# A nanobody against chorismate mutase, swap by swap

A threonine sits in the middle of a helical patch on chorismate mutase from Atopobiaceae, with acidic residues to one side and leucine, valine and lysine side chains nearby. This patch is where our nanobody is modelled to sit. All the structures and binding outcomes here come from computation, and none has been measured.

Target: MTNQLELLRQEIDSIDAQIFDLFEQRLTVAKQIGAYKKEHELSVLDSSRENHKRDQVKVSVSNELEPYALELLEVLMKAAKAVQETSDEL

Starting nanobody: QVQLQESGGGLVQAGGSLRLSCAASERTSRILRMGWFRQAPGREREFLAQINPVLGGTYYAESVKDRTTISRDNAKNTVYLEMNNLNADDTGIYFCAARLLVEIVGPGDFPYWGQGTQVTVSS

In silico complex, binder last:
Amino acid sequence: MTNQLELLRQEIDSIDAQIFDLFEQRLTVAKQIGAYKKEHELSVLDSSRENHKRDQVKVSVSNELEPYALELLEVLMKAAKAVQETSDEL
Amino acid sequence: QVQLQESGGGLVQAGGSLRLSCAASERTSRILRMGWFRQAPGREREFLAQINPVLGGTYYAESVKDRTTISRDNAKNTVYLEMNNLNADDTGIYFCAARLLVEIVGPGDFPYWGQGTQVTVSS
Repeated sequence: MTNQLELLRQEIDSIDAQIFDLFEQRLTVAKQIGAYKKEHELSVLDSSRENHKRDQVKVSVSNELEPYALELLEVLMKAAKAVQETSDEL
Repeated sequence: QVQLQESGGGLVQAGGSLRLSCAASERTSRILRMGWFRQAPGREREFLAQINPVLGGTYYAESVKDRTTISRDNAKNTVYLEMNNLNADDTGIYFCAARLLVEIVGPGDFPYWGQGTQVTVSS
């Protein structure tokens, strides 16, 4: 038996799957950025880039959603730094 | 576009092991996921395992995870499937599949497939 609540839950489950697929893609690219910086002896930390990302979030969502979007961005950047600090070869 | 070439199939004794290789025409740094599937005669294609070659993360189908290992050698743009304790139900065509980075496809989809390699388990 399927009701309106179950249909909406199926929709959010589908959206969640897309979010975590994009999350894996983002971390994969982040790992490659770290490898590129290491190979070319570039600094890992780039606070200018991080601030640019925060500015992009602020113009990408409504003011009501901004605090949550910034929290999400901080988690994404933290995860990206973690995968960049792994010494695995690419 | 990526071309995939499976190798390592053939005849294997029951209780034995297989080790399959899948060479990719694209650098594994451009690949989000590579996976292995198999198809027994008269059955639907079955997912076995996948790996993110860049991050190293793996995922296995529950039915085979206790005897299966997927791994990669990024220098050779190759992933491997090892499966132990084979039985007759493991007979089939084994396929390598891939999903490239920064592609817009459904979660879990693999747009690219190899031609497959036959594995036959004899008693």

Numbering runs sequentially along each chain and follows no antibody scheme. The central threonine is target Thr28, and the binder approaches it with its loops CDR1, CDR2 and CDR3. Each round alters the incumbent, the best design so far, and is judged against it.

## Round 1: leucine 32 to asparagine

With leucine 32 changed to asparagine, the nanobody is predicted to be a weaker binder. In CDR1, Leu32 rests against target Glu24 and Gln25, whereas Asn32 only grazes them and Thr28. Even polar residues have carbon stems, which a greasy side chain probably covers better than a small amide. The incumbent stays.

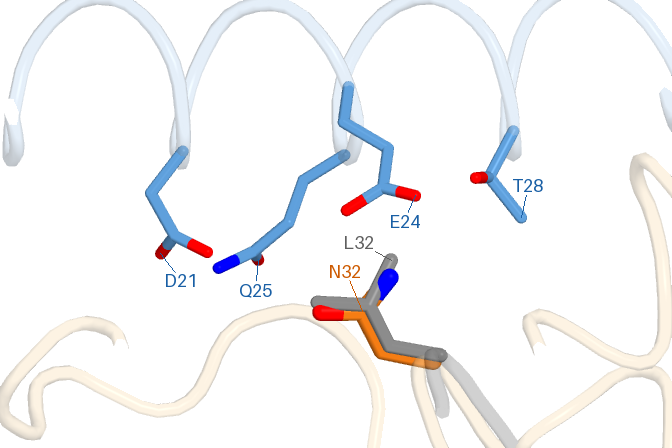
Leucine 32 to asparagine near target Asp21, Glu24, Gln25 and Thr28, with the old side chain gray, the new one orange and target residues blue. Dashes in these pictures mark polar contacts in a single prediction; the discussion ignores those that don't recur across predictions.

## Round 2: valine 54 to glutamate, leucine 101 to histidine, valine 102 to threonine

The predicted effect of these swaps is strongly unfavorable. In the incumbent, Val54 of CDR2 touches target Thr28, Lys31 and Leu90. In CDR3, Leu101 lies against Thr28 and the Val102 backbone hydrogen-bonds to Gln25. The variant cannot be placed reliably. Added polarity around Thr28 may be costly, but no single swap can be blamed.

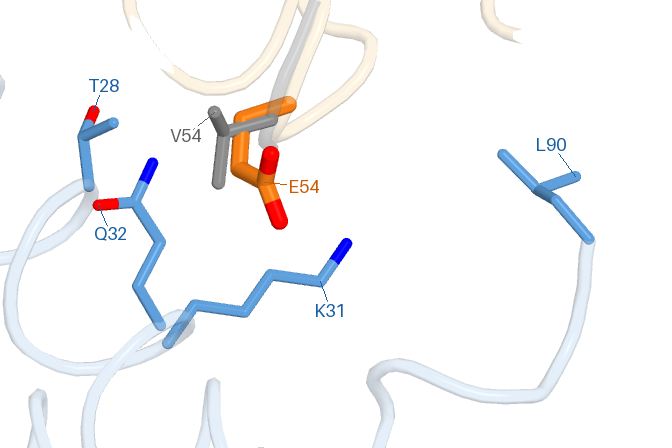
Valine 54 to glutamate, with target Thr28, Lys31, Gln32 and Leu90.

## Round 3: valine 54 to asparagine

For valine 54 to asparagine, the computed verdict is an impaired binder. Asn54 keeps target Thr28 but loses Lys31 and Leu90. Valine branches close to the backbone, and that compact shape may fill this space better. Val54 stays.

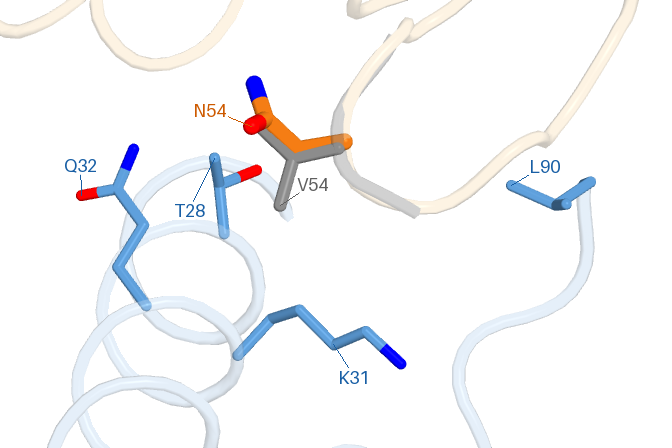
Valine 54 to asparagine, with target Thr28, Lys31, Gln32 and Leu90.

## Round 4: leucine 32 to phenylalanine, arginine 33 to tryptophan, leucine 55 to isoleucine

If these swaps are made, the nanobody is expected to bind far worse. Besides changing Leu32, they remove the salt bridges from CDR1's Arg33 to target Asp21 and Glu24. They also reshape CDR2's Leu55, which nestles among target Leu27, Thr28, Lys31 and Val83. No dependable pose emerges, so the effects of charge and shape cannot be separated.

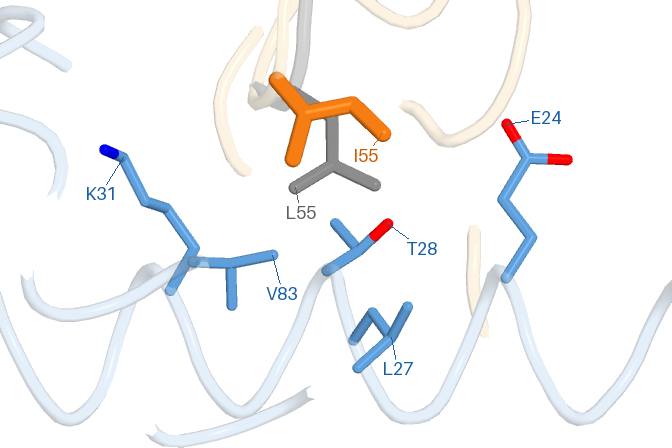
Leucine 55 to isoleucine, overlaid on the earlier design's pose, with target Glu24, Leu27, Thr28, Lys31 and Val83.

## Round 5: serine 29 to histidine

With serine 29 changed to histidine, predicted binding stays about the same. Both versions of this CDR1 residue hydrogen-bond to target Gln32 through the backbone, which probably explains why the side chain matters little. The incumbent keeps Ser29.

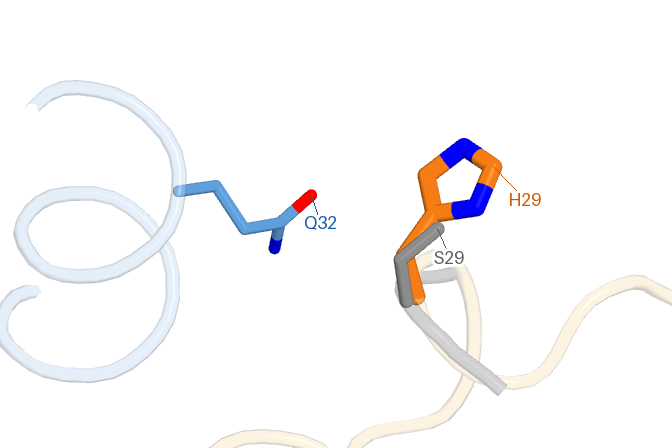
Serine 29 to histidine, with target Gln32.

## Round 6: leucine 55 to arginine

Changing leucine 55 to arginine gives a much weaker binder in the prediction. Leucine's contacts with target Leu27, Thr28, Lys31 and Val83 give way to an uncertain pose. A positive charge likely suits neither this mostly nonpolar surface nor the neighboring lysine. Leu55 stays.

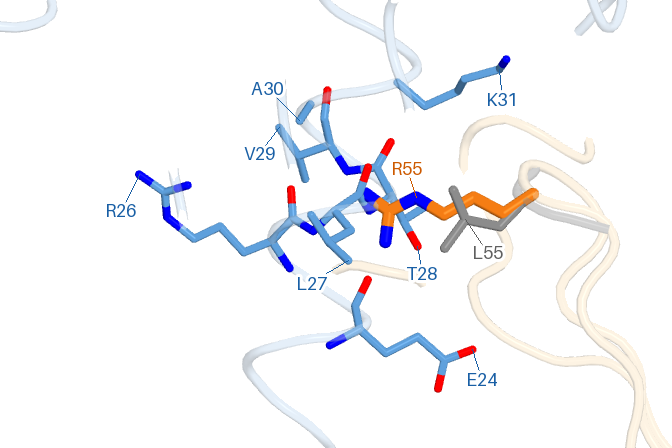
Leucine 55 to arginine, overlaid on the earlier design's pose, with target Glu24 and Arg26 through Lys31.

## Round 7: serine 29 to leucine, asparagine 52 to glycine, glutamate 103 to tyrosine

The modelled effect of this set is very unfavorable, and the variant has no trustworthy placement. In the incumbent, Ser29 bonds to target Gln32, CDR3's Glu103 just brushes Gln25, and CDR2's Asn52 hydrogen-bonds to Glu24 and Thr28. Glycine has no side chain to offer such bonds, making it a plausible but unproven cause.

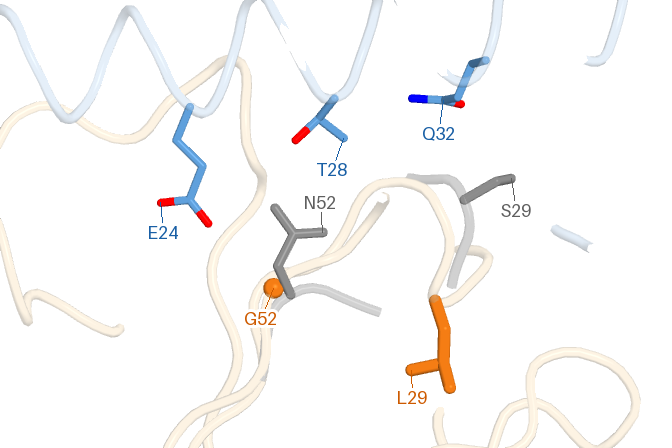
Asparagine 52 to glycine and serine 29 to leucine, overlaid on the earlier design's pose, with target Glu24, Thr28 and Gln32.

## Round 8: valine 54 to proline, leucine 101 to methionine, proline 107 to tyrosine

The computed verdict on these swaps is a severely impaired binder. Val54 and Leu101 both meet target Thr28 in the incumbent, while CDR3's Pro107 lies against Ala17 and Gln18. Proline restricts the backbone, so adding one and removing another could reshape both loops. With the new pose unresolved, that remains a guess.

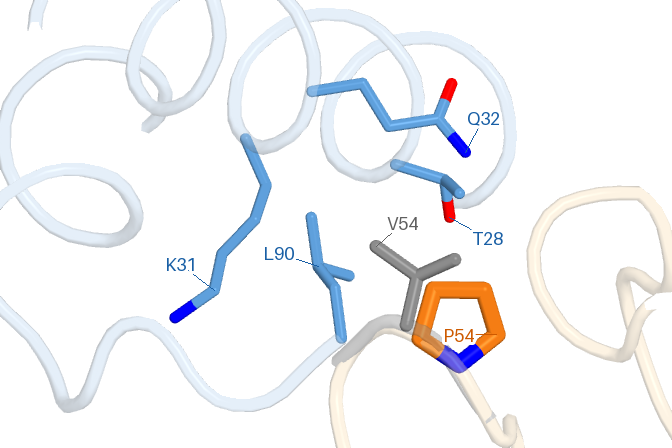
Valine 54 to proline, with target Thr28, Lys31, Gln32 and Leu90.

## Round 9: serine 29 to valine, leucine 55 to tyrosine, proline 107 to alanine

If this combination is introduced, the nanobody is predicted to bind much worse. It alters the binder residues facing target Gln32, the Leu27 and Val83 surface, and Ala17 and Gln18. No convincing pose results, and the damage cannot be assigned from this variant. The starting design remains the incumbent.

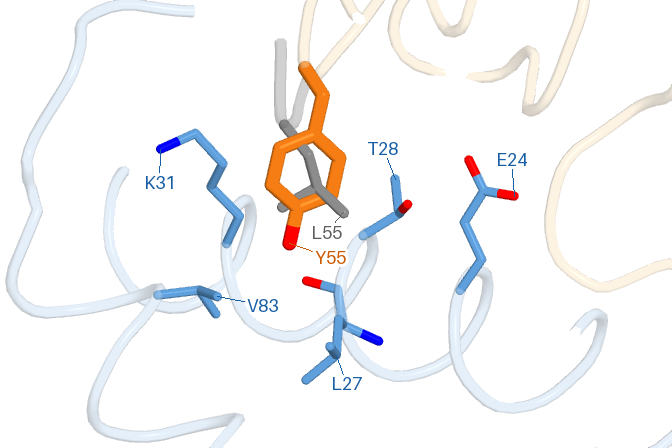
Leucine 55 to tyrosine, with target Glu24, Leu27, Thr28, Lys31 and Val83.

## Round 10: leucine 55 to phenylalanine

With leucine 55 changed to phenylalanine, predicted binding improves. Phe55 meets the same target residues, Leu27, Thr28, Lys31 and Val83, and its broad nonpolar ring probably covers them more fully.

Other contacts shift too. Binder Val54 now reaches target Gln32. Binder Arg99 and the Leu101 backbone gain hydrogen bonds to target Gln25, while Val102 loses its own. This variant becomes the incumbent.

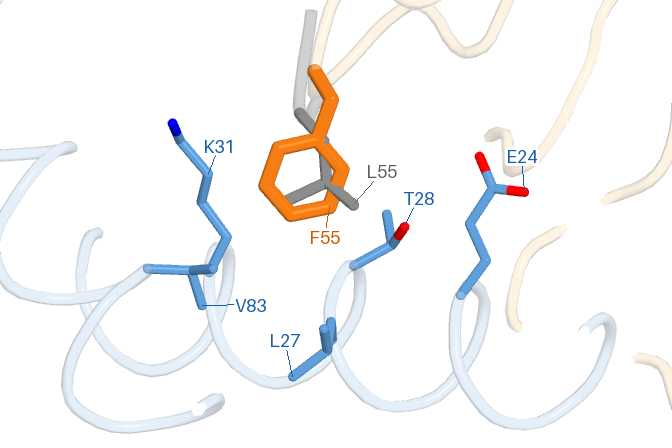
Leucine 55 to phenylalanine, with target Glu24, Leu27, Thr28, Lys31 and Val83.

## Round 11: leucine 32 to phenylalanine

Changing leucine 32 to phenylalanine yields a stronger binder in the model, and Phe32 is carried forward. Its partners are still target Glu24 and Gln25. Together with the asparagine result, this suggests that ample nonpolar surface is what counts here. The same swap appeared in round 4, a reminder that a poor combination can hide a useful member.

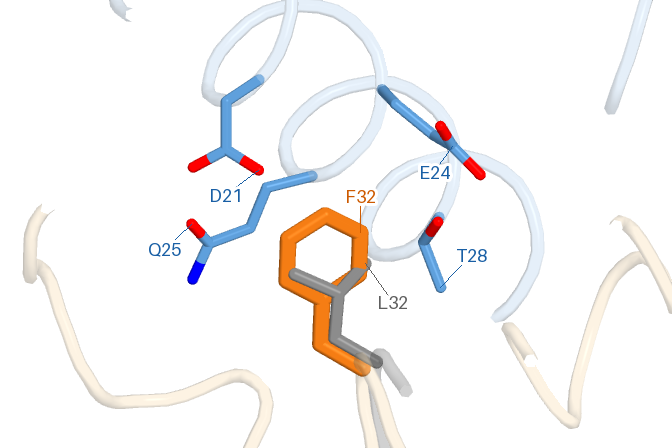
Leucine 32 to phenylalanine, with target Asp21, Glu24, Gln25 and Thr28.

## Round 12: phenylalanine 55 to tyrosine

The predicted effect of phenylalanine 55 to tyrosine is sharply unfavorable. The ring's seat against target Leu27, Thr28, Lys31 and Val83 is replaced by an uncertain pose. Tyrosine adds only a hydroxyl, which may lack room or a hydrogen-bond partner. It could also have contributed to the result in round 9. Phe55 stays.

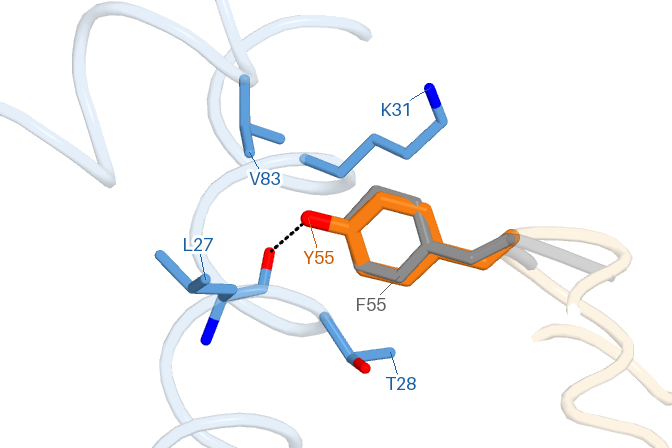
Phenylalanine 55 to tyrosine, with target Leu27, Thr28, Lys31 and Val83.

## Round 13: phenylalanine 55 to valine

For phenylalanine 55 to valine, the modelled verdict is a greatly impaired binder. Val55 touches target Thr28 but no longer Leu27, Lys31 or Val83. Being nonpolar is apparently not enough, since the side chain also needs reach. The incumbent stands.

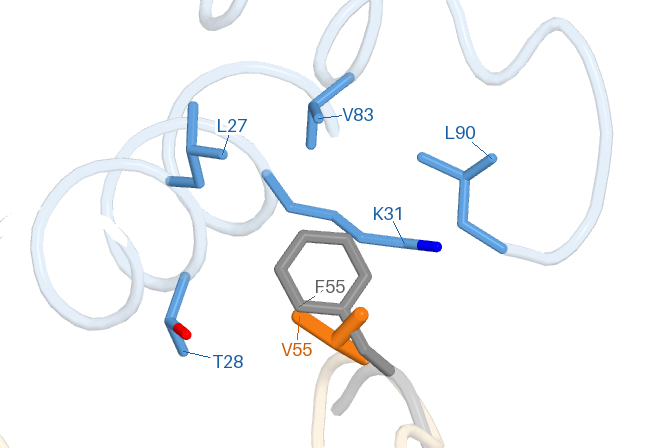
Phenylalanine 55 to valine, with target Leu27, Thr28, Lys31, Val83 and Leu90.

## Round 14: asparagine 52 to isoleucine

If asparagine 52 becomes isoleucine, the nanobody is expected to bind far worse. Ile52 leans on target Glu24 but cannot reproduce the hydrogen bonds to Glu24 and Thr28. Binder Leu101 also loses contact with target Val29. This position seems to need a polar group, which fits round 7 as well. Asn52 stays.

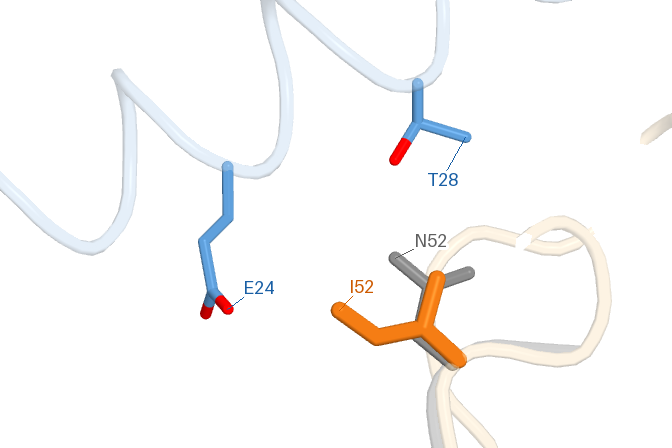
Asparagine 52 to isoleucine, with target Glu24 and Thr28.

## Round 15: arginine 33 to glycine, valine 54 to glycine, leucine 101 to serine

With these swaps, predicted binding deteriorates badly and the pose becomes unreliable. They strip away the side chain that pairs with target Asp21 and Glu24, and shrink those covering Thr28, Val29, Lys31 and Gln32. So much lost surface is a likely explanation, though each swap's share is unknown.

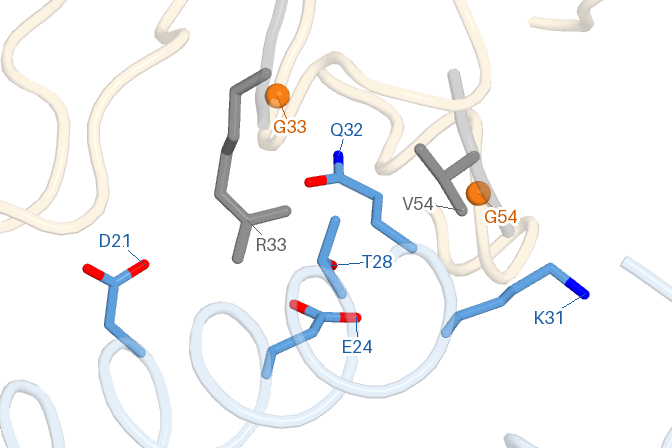
Valine 54 to glycine and arginine 33 to glycine, with target Asp21, Glu24, Thr28, Lys31 and Gln32.

## Round 16: arginine 33 to histidine, valine 54 to threonine, valine 105 to threonine

This variant is predicted to be a stronger binder and becomes the incumbent. His33 trades arginine's salt bridges for a hydrogen bond to target Glu24. Thr54 keeps valine's branched shape and its contacts with target Thr28 and Lys31, and now hydrogen-bonds to Gln32. In CDR3, Val105 only skimmed target Asp21, and Thr105 has no consistent partner.

The bonds from binder Ser29 to target Gln32 and from binder Arg99 to target Gln25 disappear. With gains and losses mixed, no individual swap can take the credit.

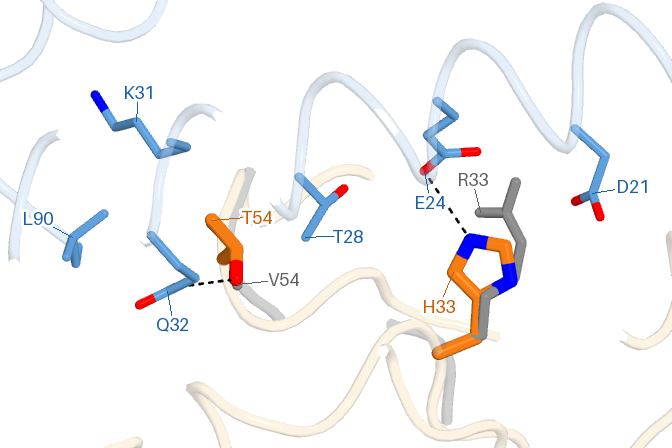
Valine 54 to threonine and arginine 33 to histidine, with target Asp21, Glu24, Thr28, Lys31, Gln32 and Leu90.

## The resulting design

The best design overall carries Phe32, His33, Thr54, Phe55 and Thr105. It is predicted to bind far better than the start, with a confidently modelled interface.

Final nanobody: QVQLQESGGGLVQAGGSLRLSCAASERTSRIFHMGWFRQAPGREREFLAQINPTFGGTYYAESVKDRTTISRDNAKNTVYLEMNNLNADDTGIYFCAARLLVEITGPGDFPYWGQGTQVTVSS

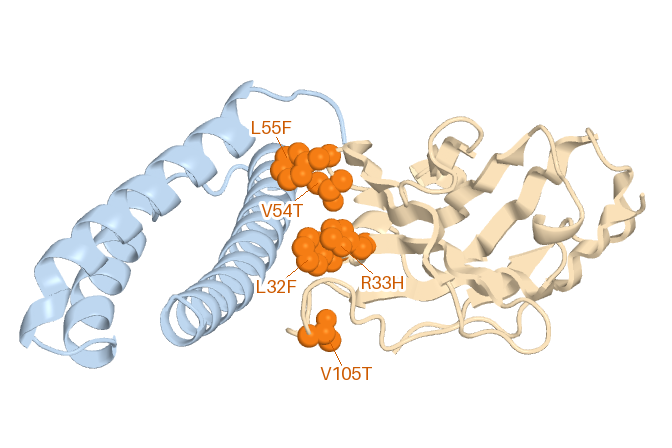
The whole final complex, with the target pale blue, the binder pale orange and side chains that differ from the start as orange spheres.

## What the target wants

The predictions favor phenylalanine at binder position 55, against target Leu27, Thr28, Lys31 and Val83, and at binder position 32, against target Glu24 and Gln25. Between these rings, they favor Asn52, hydrogen-bonded to target Glu24 and Thr28. Binder position 54 appears to suit a small branched residue, valine or threonine. Position 33 works with arginine or, in the final combination, histidine, both able to bond to target Glu24.

CDR3 completes the modelled interface. Arg99 forms a salt bridge with target Asp21, the Leu101 and Glu103 backbones bond to Gln25, and Leu101 covers Thr28 and Val29. Ile104 meets target Leu22, while Pro107 lies against Ala17, Gln18 and Asp21. None of these binder positions is varied alone, so their preferences are less certain.

The predictions argue against arginine, tyrosine or valine at binder position 55, asparagine at 32 or 54, and isoleucine at 52. Overall, they favor well-fitted nonpolar side chains, with polar groups placed where the target can bond to them.